# A minibinder against a Pseudomonas DUF1795 protein

An arginine in the middle of an exposed strand distinguishes this site on a DUF1795 domain-containing protein from Pseudomonas. Its side chain offers both a positive charge and an aliphatic stem to pack against, and a short helix lies nearby. All structures and binding effects here were computed rather than measured.

Target sequence: MRSSSIYDRLAQRRQTPEPAPEQPPQAPEAAPPCPAPAAGLLREGANGVTLAGLLVALPEAYGVRGIEVTLERNGRPLALGLKKRPAPEQLGLDQAMDSLLASLEKRHADLRIVRRAPRQLAGHPAQQVDYLYRDGQQARHGRVVGALLPLAGGPRQWLSLSTVLDPNPAELAEWLIDFDAMLDELRLA

Starting binder, 63 residues: GKNYILNLEQMTLADVEFEYQVELAMYEMLKAKPDSDKYKDTMEEIKGILADLQAEIDKRKAQ

Modelled complex:
């Protein structure tokens, strides 16, 4: 039983239908390296991604800058992305998001920002932006949430999580509810 | 003050109507959940967004 003080956490491992295949990490190991032969391998749950039971582990010389997955719901694909990079010490949240939006506008000339709002991500201030654009004849709705996070106790990372889906209102609403719930459950390790 | 910024100037009427339908669907789906009280604050924010979008729809259709 984790002796943190929150009983609902203990009973709520149920939030994952079953503990995610992984559950990681708990306490940071005091000893560097649990991975004796592979000191630089990613830990499960920190920089790893589990897709259908596969875990990507990386040698020490490589850092993860992004993960993109294509999910399927009711036979329709949808995209989920995570990107992170070290943040300069002077970078502010508004500035980081403005830069991300400027890049997005360069990629999509018809991009329309729908809404921008503050939120929380893993207990830290974040910003959410919803936008629309066309990819050929296909309309797309995107949501991106970005935050400056002190991952693993190190320097801050500019982290963004994004998803893009064809706009069918009911399907988009169902996914966005699930996407928000996933973000609300994120924790720093 | 609202805790969000709707960028209505970039949106066509069709965009505004589409976003209204998404937010309405989200509201109804959250309301129907057995533990809907956990989403009370979120549902209240969505109601504000719906009101703002409806006001814009009404304004544009009256022009």
């Amino acid at each position: 039983m984790r002796s943190s003080s929150i009983y609902d956490r203990l009973a709520q491992r149920r939030q994952t239908p079953e503990p995610a295949p992984e559950q990681p990490p708990q306490a940071p190991e005091a000893a560097p390296p649990c991975p004796a032969p592979a000191a630089g391998l990613l830990r499960e749950g920190a920089n790893g991604v589990t897709l259908a039971g596969l875990l990507v582990a990386l040698p020490e010389a490589y850092g993860v800058r992004g993960i993109e997955v294509t999910l399927e719901r009711n036979g329709r694909p949808l995209a989920l992305g995570l990107k992170k990079r070290p943040a300069p010490e002077q970078l502010g949240l508004d500035q980081a998001m403005d830069s991300l939006l400027a890049s997005l506008e360069k990629r999509h000339a018809d991009l329309r920002i729908v809404r921008r709002a503050p939120r929380q991500l893993a207990g830290h201030p974040a910003q959410q932006v919803d936008y629309l654009y066309r990819d050929g004849q296909q309309a797309r709705h995107g949501r991106v949430v970005g935050a400056l996070l002190p991952l693993a106790g190190g320097p801050r990372q500019w982290l963004s999580l994004s998803t893009v889906l064809d706009p069918n209102p009911a399907e988009l609403a169902e996914w966005l509810i699930d996407f928000d719930a996933m973000l609300d459950e994120l924790r720093l390790a | 003050g609202k805790n969000y910024i709707l960028n209505l100037e970039q949106m066509t009427l069709a965009d505004v109507e589409f976003e209204y339908q998404v937010e309405l669907a989200m509201y109804e789906m959250l309301k129907a959940k057995p533990d809907s009280d956990k989403y009370k604050d979120t549902m209240e924010e969505i109601k504000g967004i719906l009101a703002d979008l409806q006001a814009e729809i009404d304004k544009r259709k009256a022009q």

The binder laid its N-terminal loop along the strand carrying that arginine, Arg115, and its first helix against the target's Pro169 to Ile177. Below, residues numbered above 100 belong to the target and the rest to the binder. Each design was compared with its parent, the best design up to then.

## The binder's first helix and leading loop

The first design changed Asp15 to Glu, Glu23 to Lys and Met26 to Phe. The acids had paired with Arg112 and Arg115, respectively, and the methionine had touched Ala173, Leu176 and Ile177. The predicted binding outlook was strongly negative. No reliable pose emerged, although repulsion between Lys23 and Arg115 is a plausible contributor.

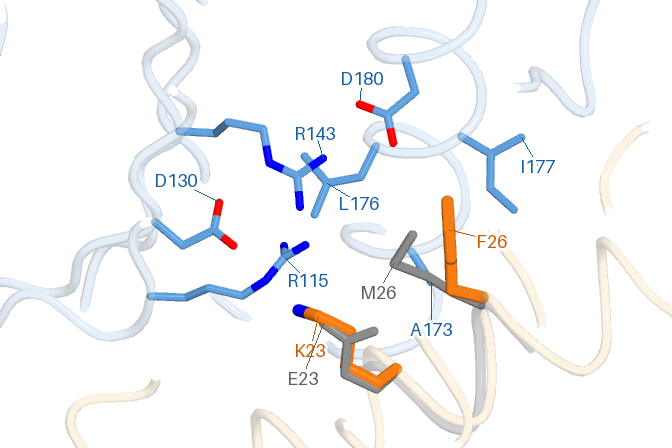
Met26 to Phe and Glu23 to Lys near Arg115, Leu176 and Ile177, with old side chains gray, new ones orange and target residues blue. In every panel, a dashed line is a polar contact in that particular model; the text follows the consensus of the predictions, so the two can differ.

Next came Asn7 to Tyr, Gln10 to Asn and Ala25 to Asn. Asn7 had touched Ile113 and paired backbones with Val114, Gln10 had hydrogen-bonded to the Ile113 backbone, and Ala25 had grazed the target helix. The modelled complex was tighter, and this became the parent. Both hydrogen bonds survived, Tyr7 spread across Ile113 through Arg116, and Asn25 met Ala170. The ring's broader coverage may have helped, though no mutation was tested alone.

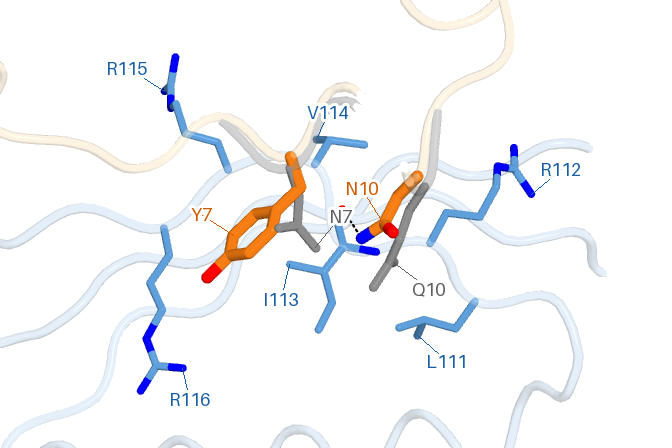
Asn7 to Tyr and Gln10 to Asn beside target residues Leu111 through Arg116.

Ile5 to Thr, Asp15 to Glu and Met29 to Arg followed. Ile5 had paired backbones with Arg116, Asp15 had engaged Arg112 and Leu132, and Met29 had covered Ala170, Ala173, Glu174 and Ile177. The combination was predicted to hurt binding. Positions 5 and 15 kept their contacts, while Arg29 traded the alanines for a salt bridge to Glu174, and Tyr4 left Ala117. These changes do not clearly explain the decline.

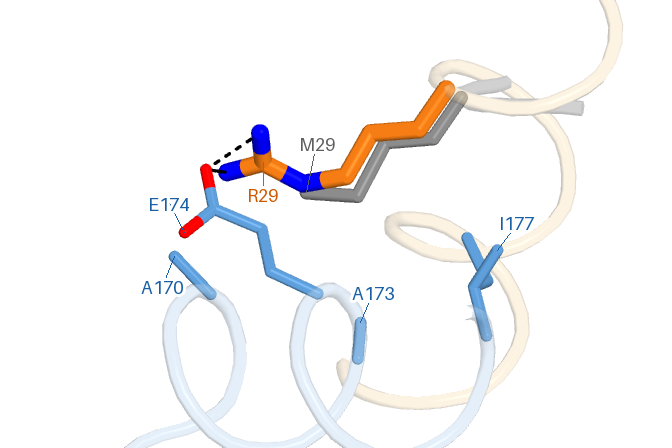
Met29 to Arg beside Ala170, Ala173, Glu174 and Ile177.

Met29 to Arg then appeared with Tyr7 to Asp and Gln21 to Glu, replacing the ring on the strand and a glutamine resting on Pro169. Computed affinity was far lower than the parent's. Arg29 again paired with Glu174 and Glu21 stayed on Pro169, but Asp7 retained only its backbone bond, and Asn10 released Ile113. Stripping the strand of its packing probably cost something.

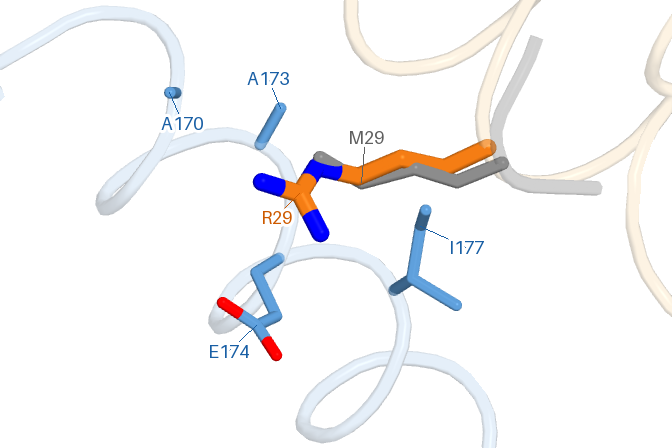
Met29 to Arg near Glu174 and Ile177.

## The strand edge

Another design combined Asn3 to Tyr, Tyr4 to Phe, Ile5 to Gln and Leu30 to Phe, whose original residues contacted Pro118, Ala117, Arg116 and Ile177, respectively. Its computed outlook was very poor. The binder could not be placed with confidence, leaving the cause unresolved.

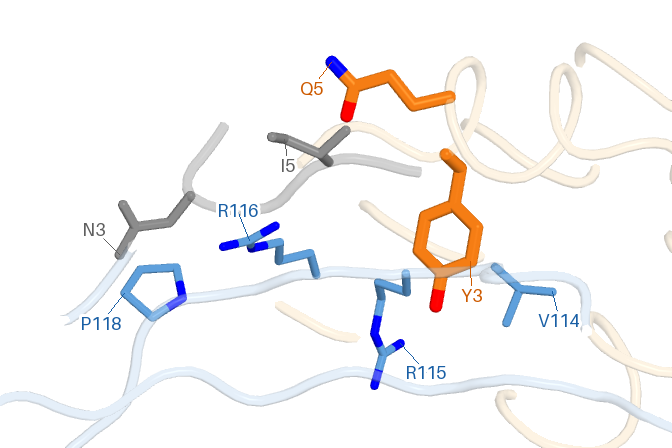
Asn3 to Tyr and Ile5 to Gln near Arg116 and Pro118, with the variant laid onto the parent's pose.

Leu6 to Met and Tyr7 to Arg altered two residues packed against Arg115. They came with Asp15 to Glu, at the Arg112 salt bridge, and Glu45 to Met, which replaced a glancing contact with Ala117. The predicted complex was much weaker. Met6 stayed on Arg115, Glu15 additionally reached Arg134, and Met45 made no lasting contact. Arg7 packed only on Ile113, and Asn10 lost its bond there, again suggesting that the tyrosine supported this loop.

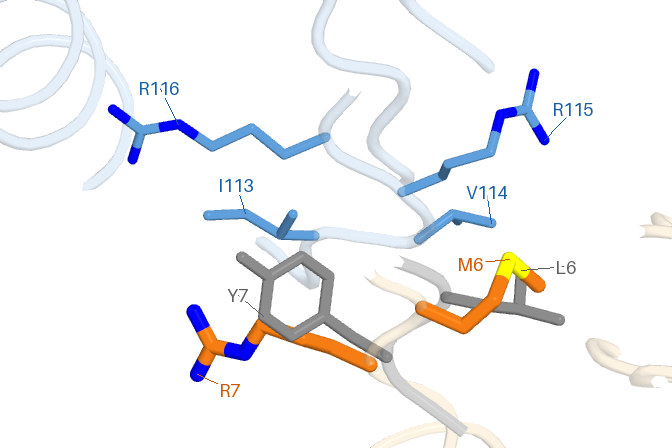
Tyr7 to Arg and Leu6 to Met along Ile113 through Arg116.

Tyr4 to Trp, Ile5 to Trp and Asn10 to Arg changed the residues contacting Ala117, Arg116 and Ile113, respectively. In the model, binding suffered badly. Trp5 covered Arg116 through Pro118 and Arg10 paired with Glu105, but Trp4 hardly reached the target, Leu6 left Arg115 and Tyr7 lost its packing on Val114. The bulkier loop may have gained peripheral contacts at the expense of central ones.

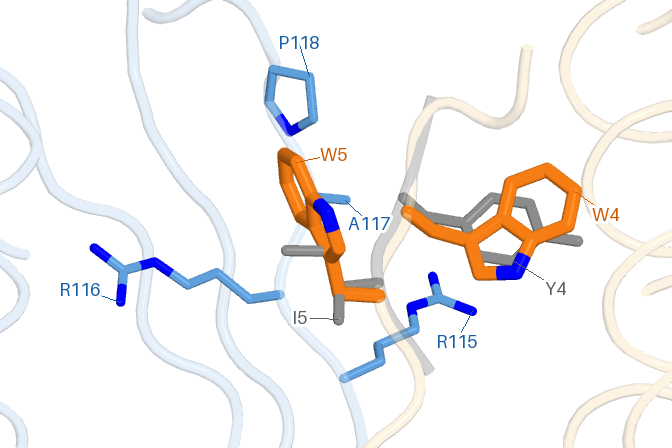
Ile5 to Trp and Tyr4 to Trp near Arg116, Ala117 and Pro118.

## The target helix and its surroundings

Gln21 to Leu, Asn25 to Thr, Met29 to Trp and Leu30 to Glu reworked the face that lay against Pro169 through Ile177. Expected affinity fell far below the parent's. With no dependable pose, crowding by the tryptophan is only a conjecture.

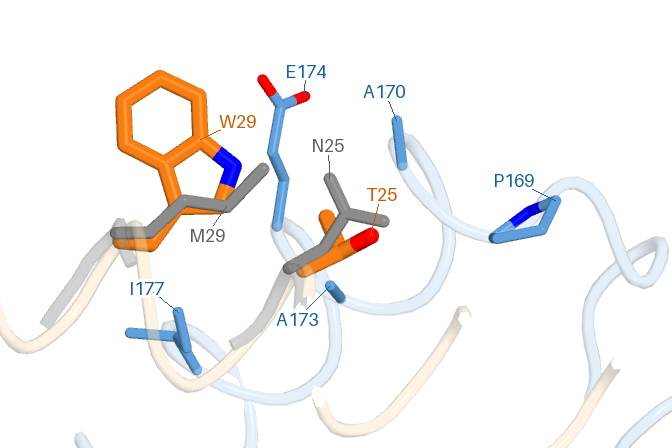
Met29 to Trp and Asn25 to Thr near Ala170 and Glu174, with the variant laid onto the parent's pose.

The next design carried Ile5 to Gln and Leu6 to Ile, at the Arg116 and Arg115 contacts, Glu19 to Ser, at a hydrogen bond to His141, and Met29 to Phe, over the target helix. The predicted outlook was decidedly negative. Gln5 kept its backbone bond, but Ile6 left Arg115, Ser19 lost His141, and Phe29 touched only Glu174 and Ile177. The losses probably added up.

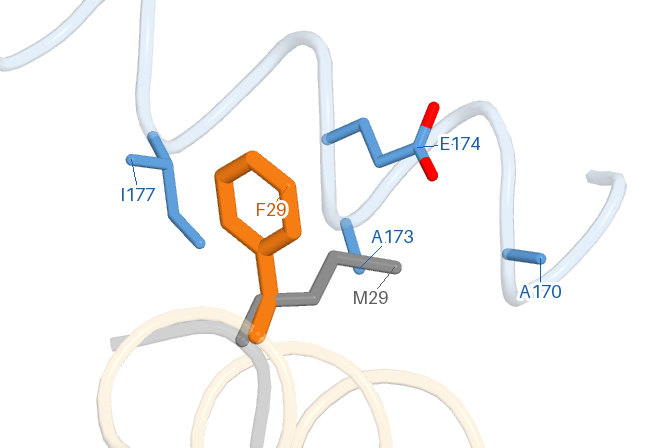
Met29 to Phe beside Glu174 and Ile177.

Phe18 to Asn, replacing a ring on Pro167, Pro169 and Leu172, was paired with Met29 to Arg over the target helix. The modelled complex was tighter, making this the new parent. Asn18 hydrogen-bonded to the backbone of Pro167, Asn25 to that of Pro169, and Arg29 formed its Glu174 salt bridge. Small amides seem suited to these backbone carbonyls. Arg29 had also appeared in weaker designs, so its own contribution remains uncertain.

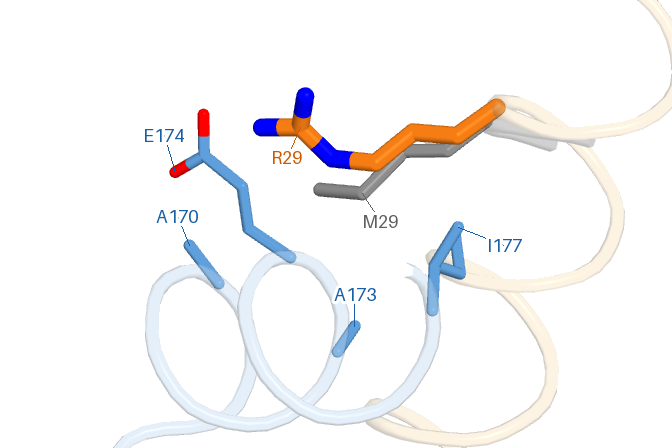
Met29 to Arg among Ala170, Ala173, Glu174 and Ile177.

Leu6 to Lys, Met26 to Gln and Lys33 to Pro came next. Leu6 had packed on Arg115, Met26 had lain on Ala173, Leu176 and Ile177, and Lys33 had brushed Ile177. Predicted binding was severely impaired. The binder shifted and lost its backbone pairing with Val114 and Arg116. Gln26 still touched Ala173 and Ile177, but Lys6 and Pro33 made no stable contact. Like charges at Lys6 and Arg115 may have unseated the loop.

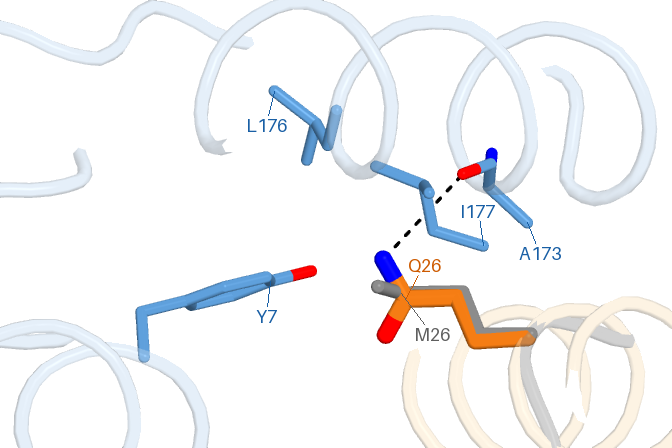
Met26 to Gln near Ala173, Leu176 and Ile177, with the parent laid onto the new pose.

Gln21 to Leu, on Pro169, accompanied Met26 to Ala, on that same hydrophobic patch. Computed affinity was similar, and the parent stayed. Leu21 still rested on Pro169, while Ala26 scarcely reached the helix. Unless the leucine compensated, methionine's bulk was apparently dispensable.

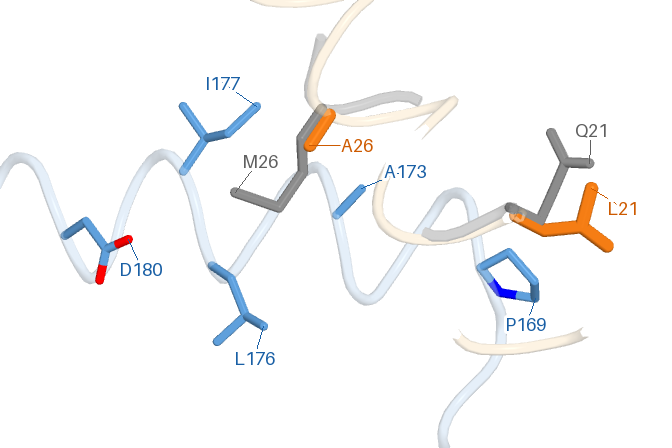
Met26 to Ala and Gln21 to Leu near Pro169, Ala173 and Ile177.

## Around Arg115 and Ile177

Asp15 to Glu and Glu23 to Gln altered the partners of Arg112 and Arg115. With them came Met26 to Ile, on the hydrophobic patch, and Gly48 to Tyr, which had no steady target contact. The predicted outlook was positive, and this design became the parent. Glu15 kept its salt bridge, Gln23 merely grazed Arg115, and Ile49 now packed against that arginine. Ile26 touched Ala173 and Ile177, while Tyr48 stayed off the target. The contacts single out no cause.

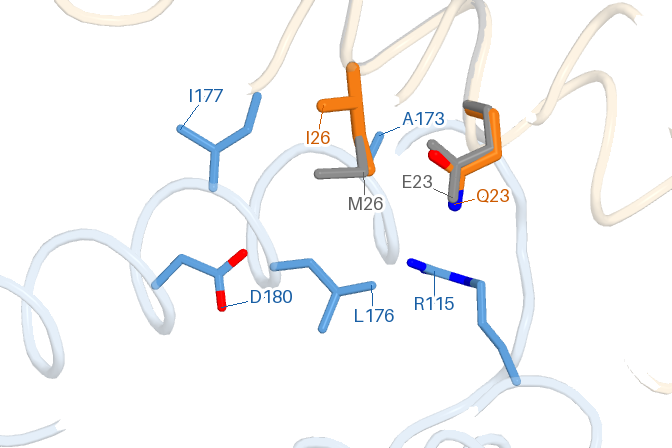
Met26 to Ile and Glu23 to Gln near Arg115, Ala173 and Ile177.

Gln23 to Glu, beside Arg115, was then combined with Arg29 to Lys, opposite Glu174, and Gln54 to Glu, outside the interface. The modelled complex was about as tight, so the parent remained. Lys29 preserved its salt bridge. Arg115 paired with Glu23 and Glu45 but lost Ile49, perhaps an even exchange of packing for charge pairing.

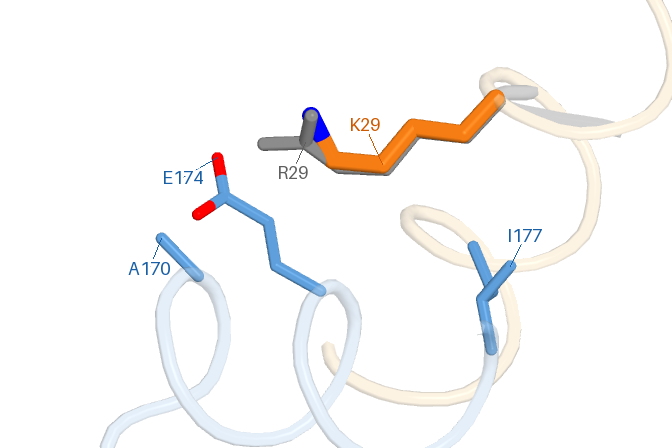
Arg29 to Lys near Ala170, Glu174 and Ile177.

Gln23 to Glu returned with Tyr7 to His, on Ile113 through Arg115, and Asn18 to Gln, at the bond to Pro167. Together they were predicted to hurt binding. Glu23 paired with Arg115, but His7 and Ile49 no longer packed on it, and Gln18 lost the hydrogen bond. The smaller ring and longer amide are the likelier culprits, since Glu23 had just been tolerated.

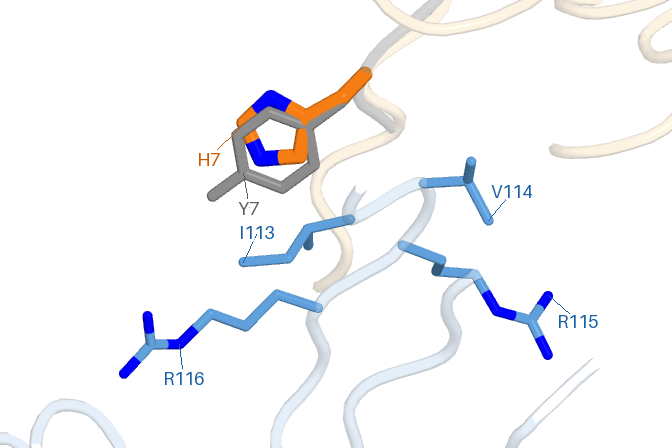
Tyr7 to His along Ile113 through Arg116.

Tyr4 to Glu, Ile5 to Val, Tyr7 to Phe and Gln23 to Leu followed. Tyr4 and Gln23 had only skimmed the strand, whereas Ile5 and Tyr7 were paired with its backbone. Predicted affinity was far lower. Yet Val5 and Phe7 kept their predecessors' contacts, Glu4 touched Ala117, and Leu23 lost only a marginal contact. The contacts leave this drop unexplained.

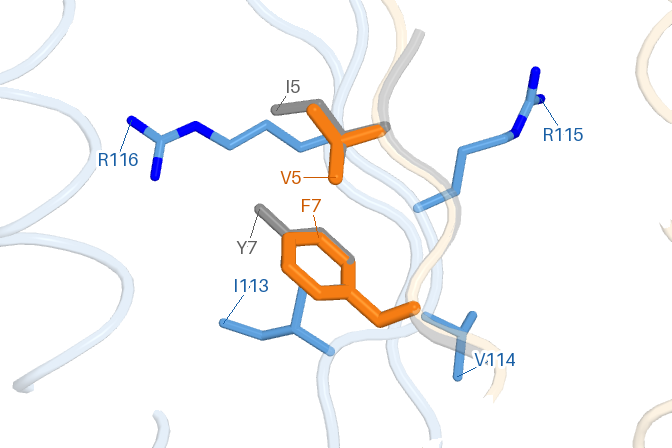
Tyr7 to Phe and Ile5 to Val beside Val114, Arg115 and Arg116.

Ile5 to Thr, Asn25 to Lys and Leu30 to Lys changed the residues contacting Arg116, Pro169 and Ile177, respectively. The computed outlook was neutral, leaving the parent in place. Thr5 kept the backbone bond and Lys30 left the target. Lys25 exchanged a hydrogen bond for packing on Pro169, Ala170 and Ala173, which may have offset the losses.

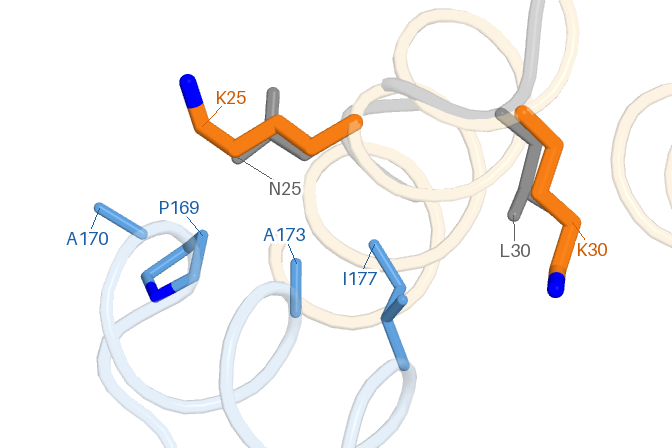
Asn25 to Lys and Leu30 to Lys near Pro169, Ala173 and Ile177.

## The assembled interface

The best design was the one that introduced Ile26 and Tyr48. It had a confidently modelled interface and was predicted to bind far better than the starting binder.

Final binder: GKNYILYLENMTLAEVENEYQVQLNIYERLKAKPDSDKYKDTMEEIKYILADLQAEIDKRKAQ

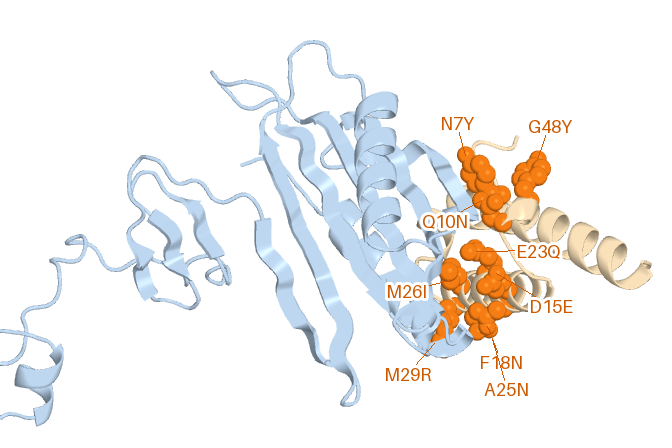
The final complex, with the target pale blue, the binder pale orange and side chains that differ from the start as orange spheres.

Because mutations always came in groups, these preferences are inferences. Along the strand, the predictions favor backbone pairing from binder positions 5 and 7, leucine at 6 against Arg115, tyrosine at 7 and asparagine at 10. They also favor an acid at 15 facing Arg112, while position 23 accepted glutamine or glutamate.

Along the target helix, they favor asparagine at 18 for the Pro167 backbone, asparagine or lysine at 25, a modest nonpolar side chain at 26, and arginine or lysine at 29 opposite Glu174. They argue against replacing Leu6 or Tyr7, putting lysine beside Arg115, or placing large aromatics at 26 and 29. An extra salt bridge did not ensure better predicted binding, particularly when packing along the strand was lost.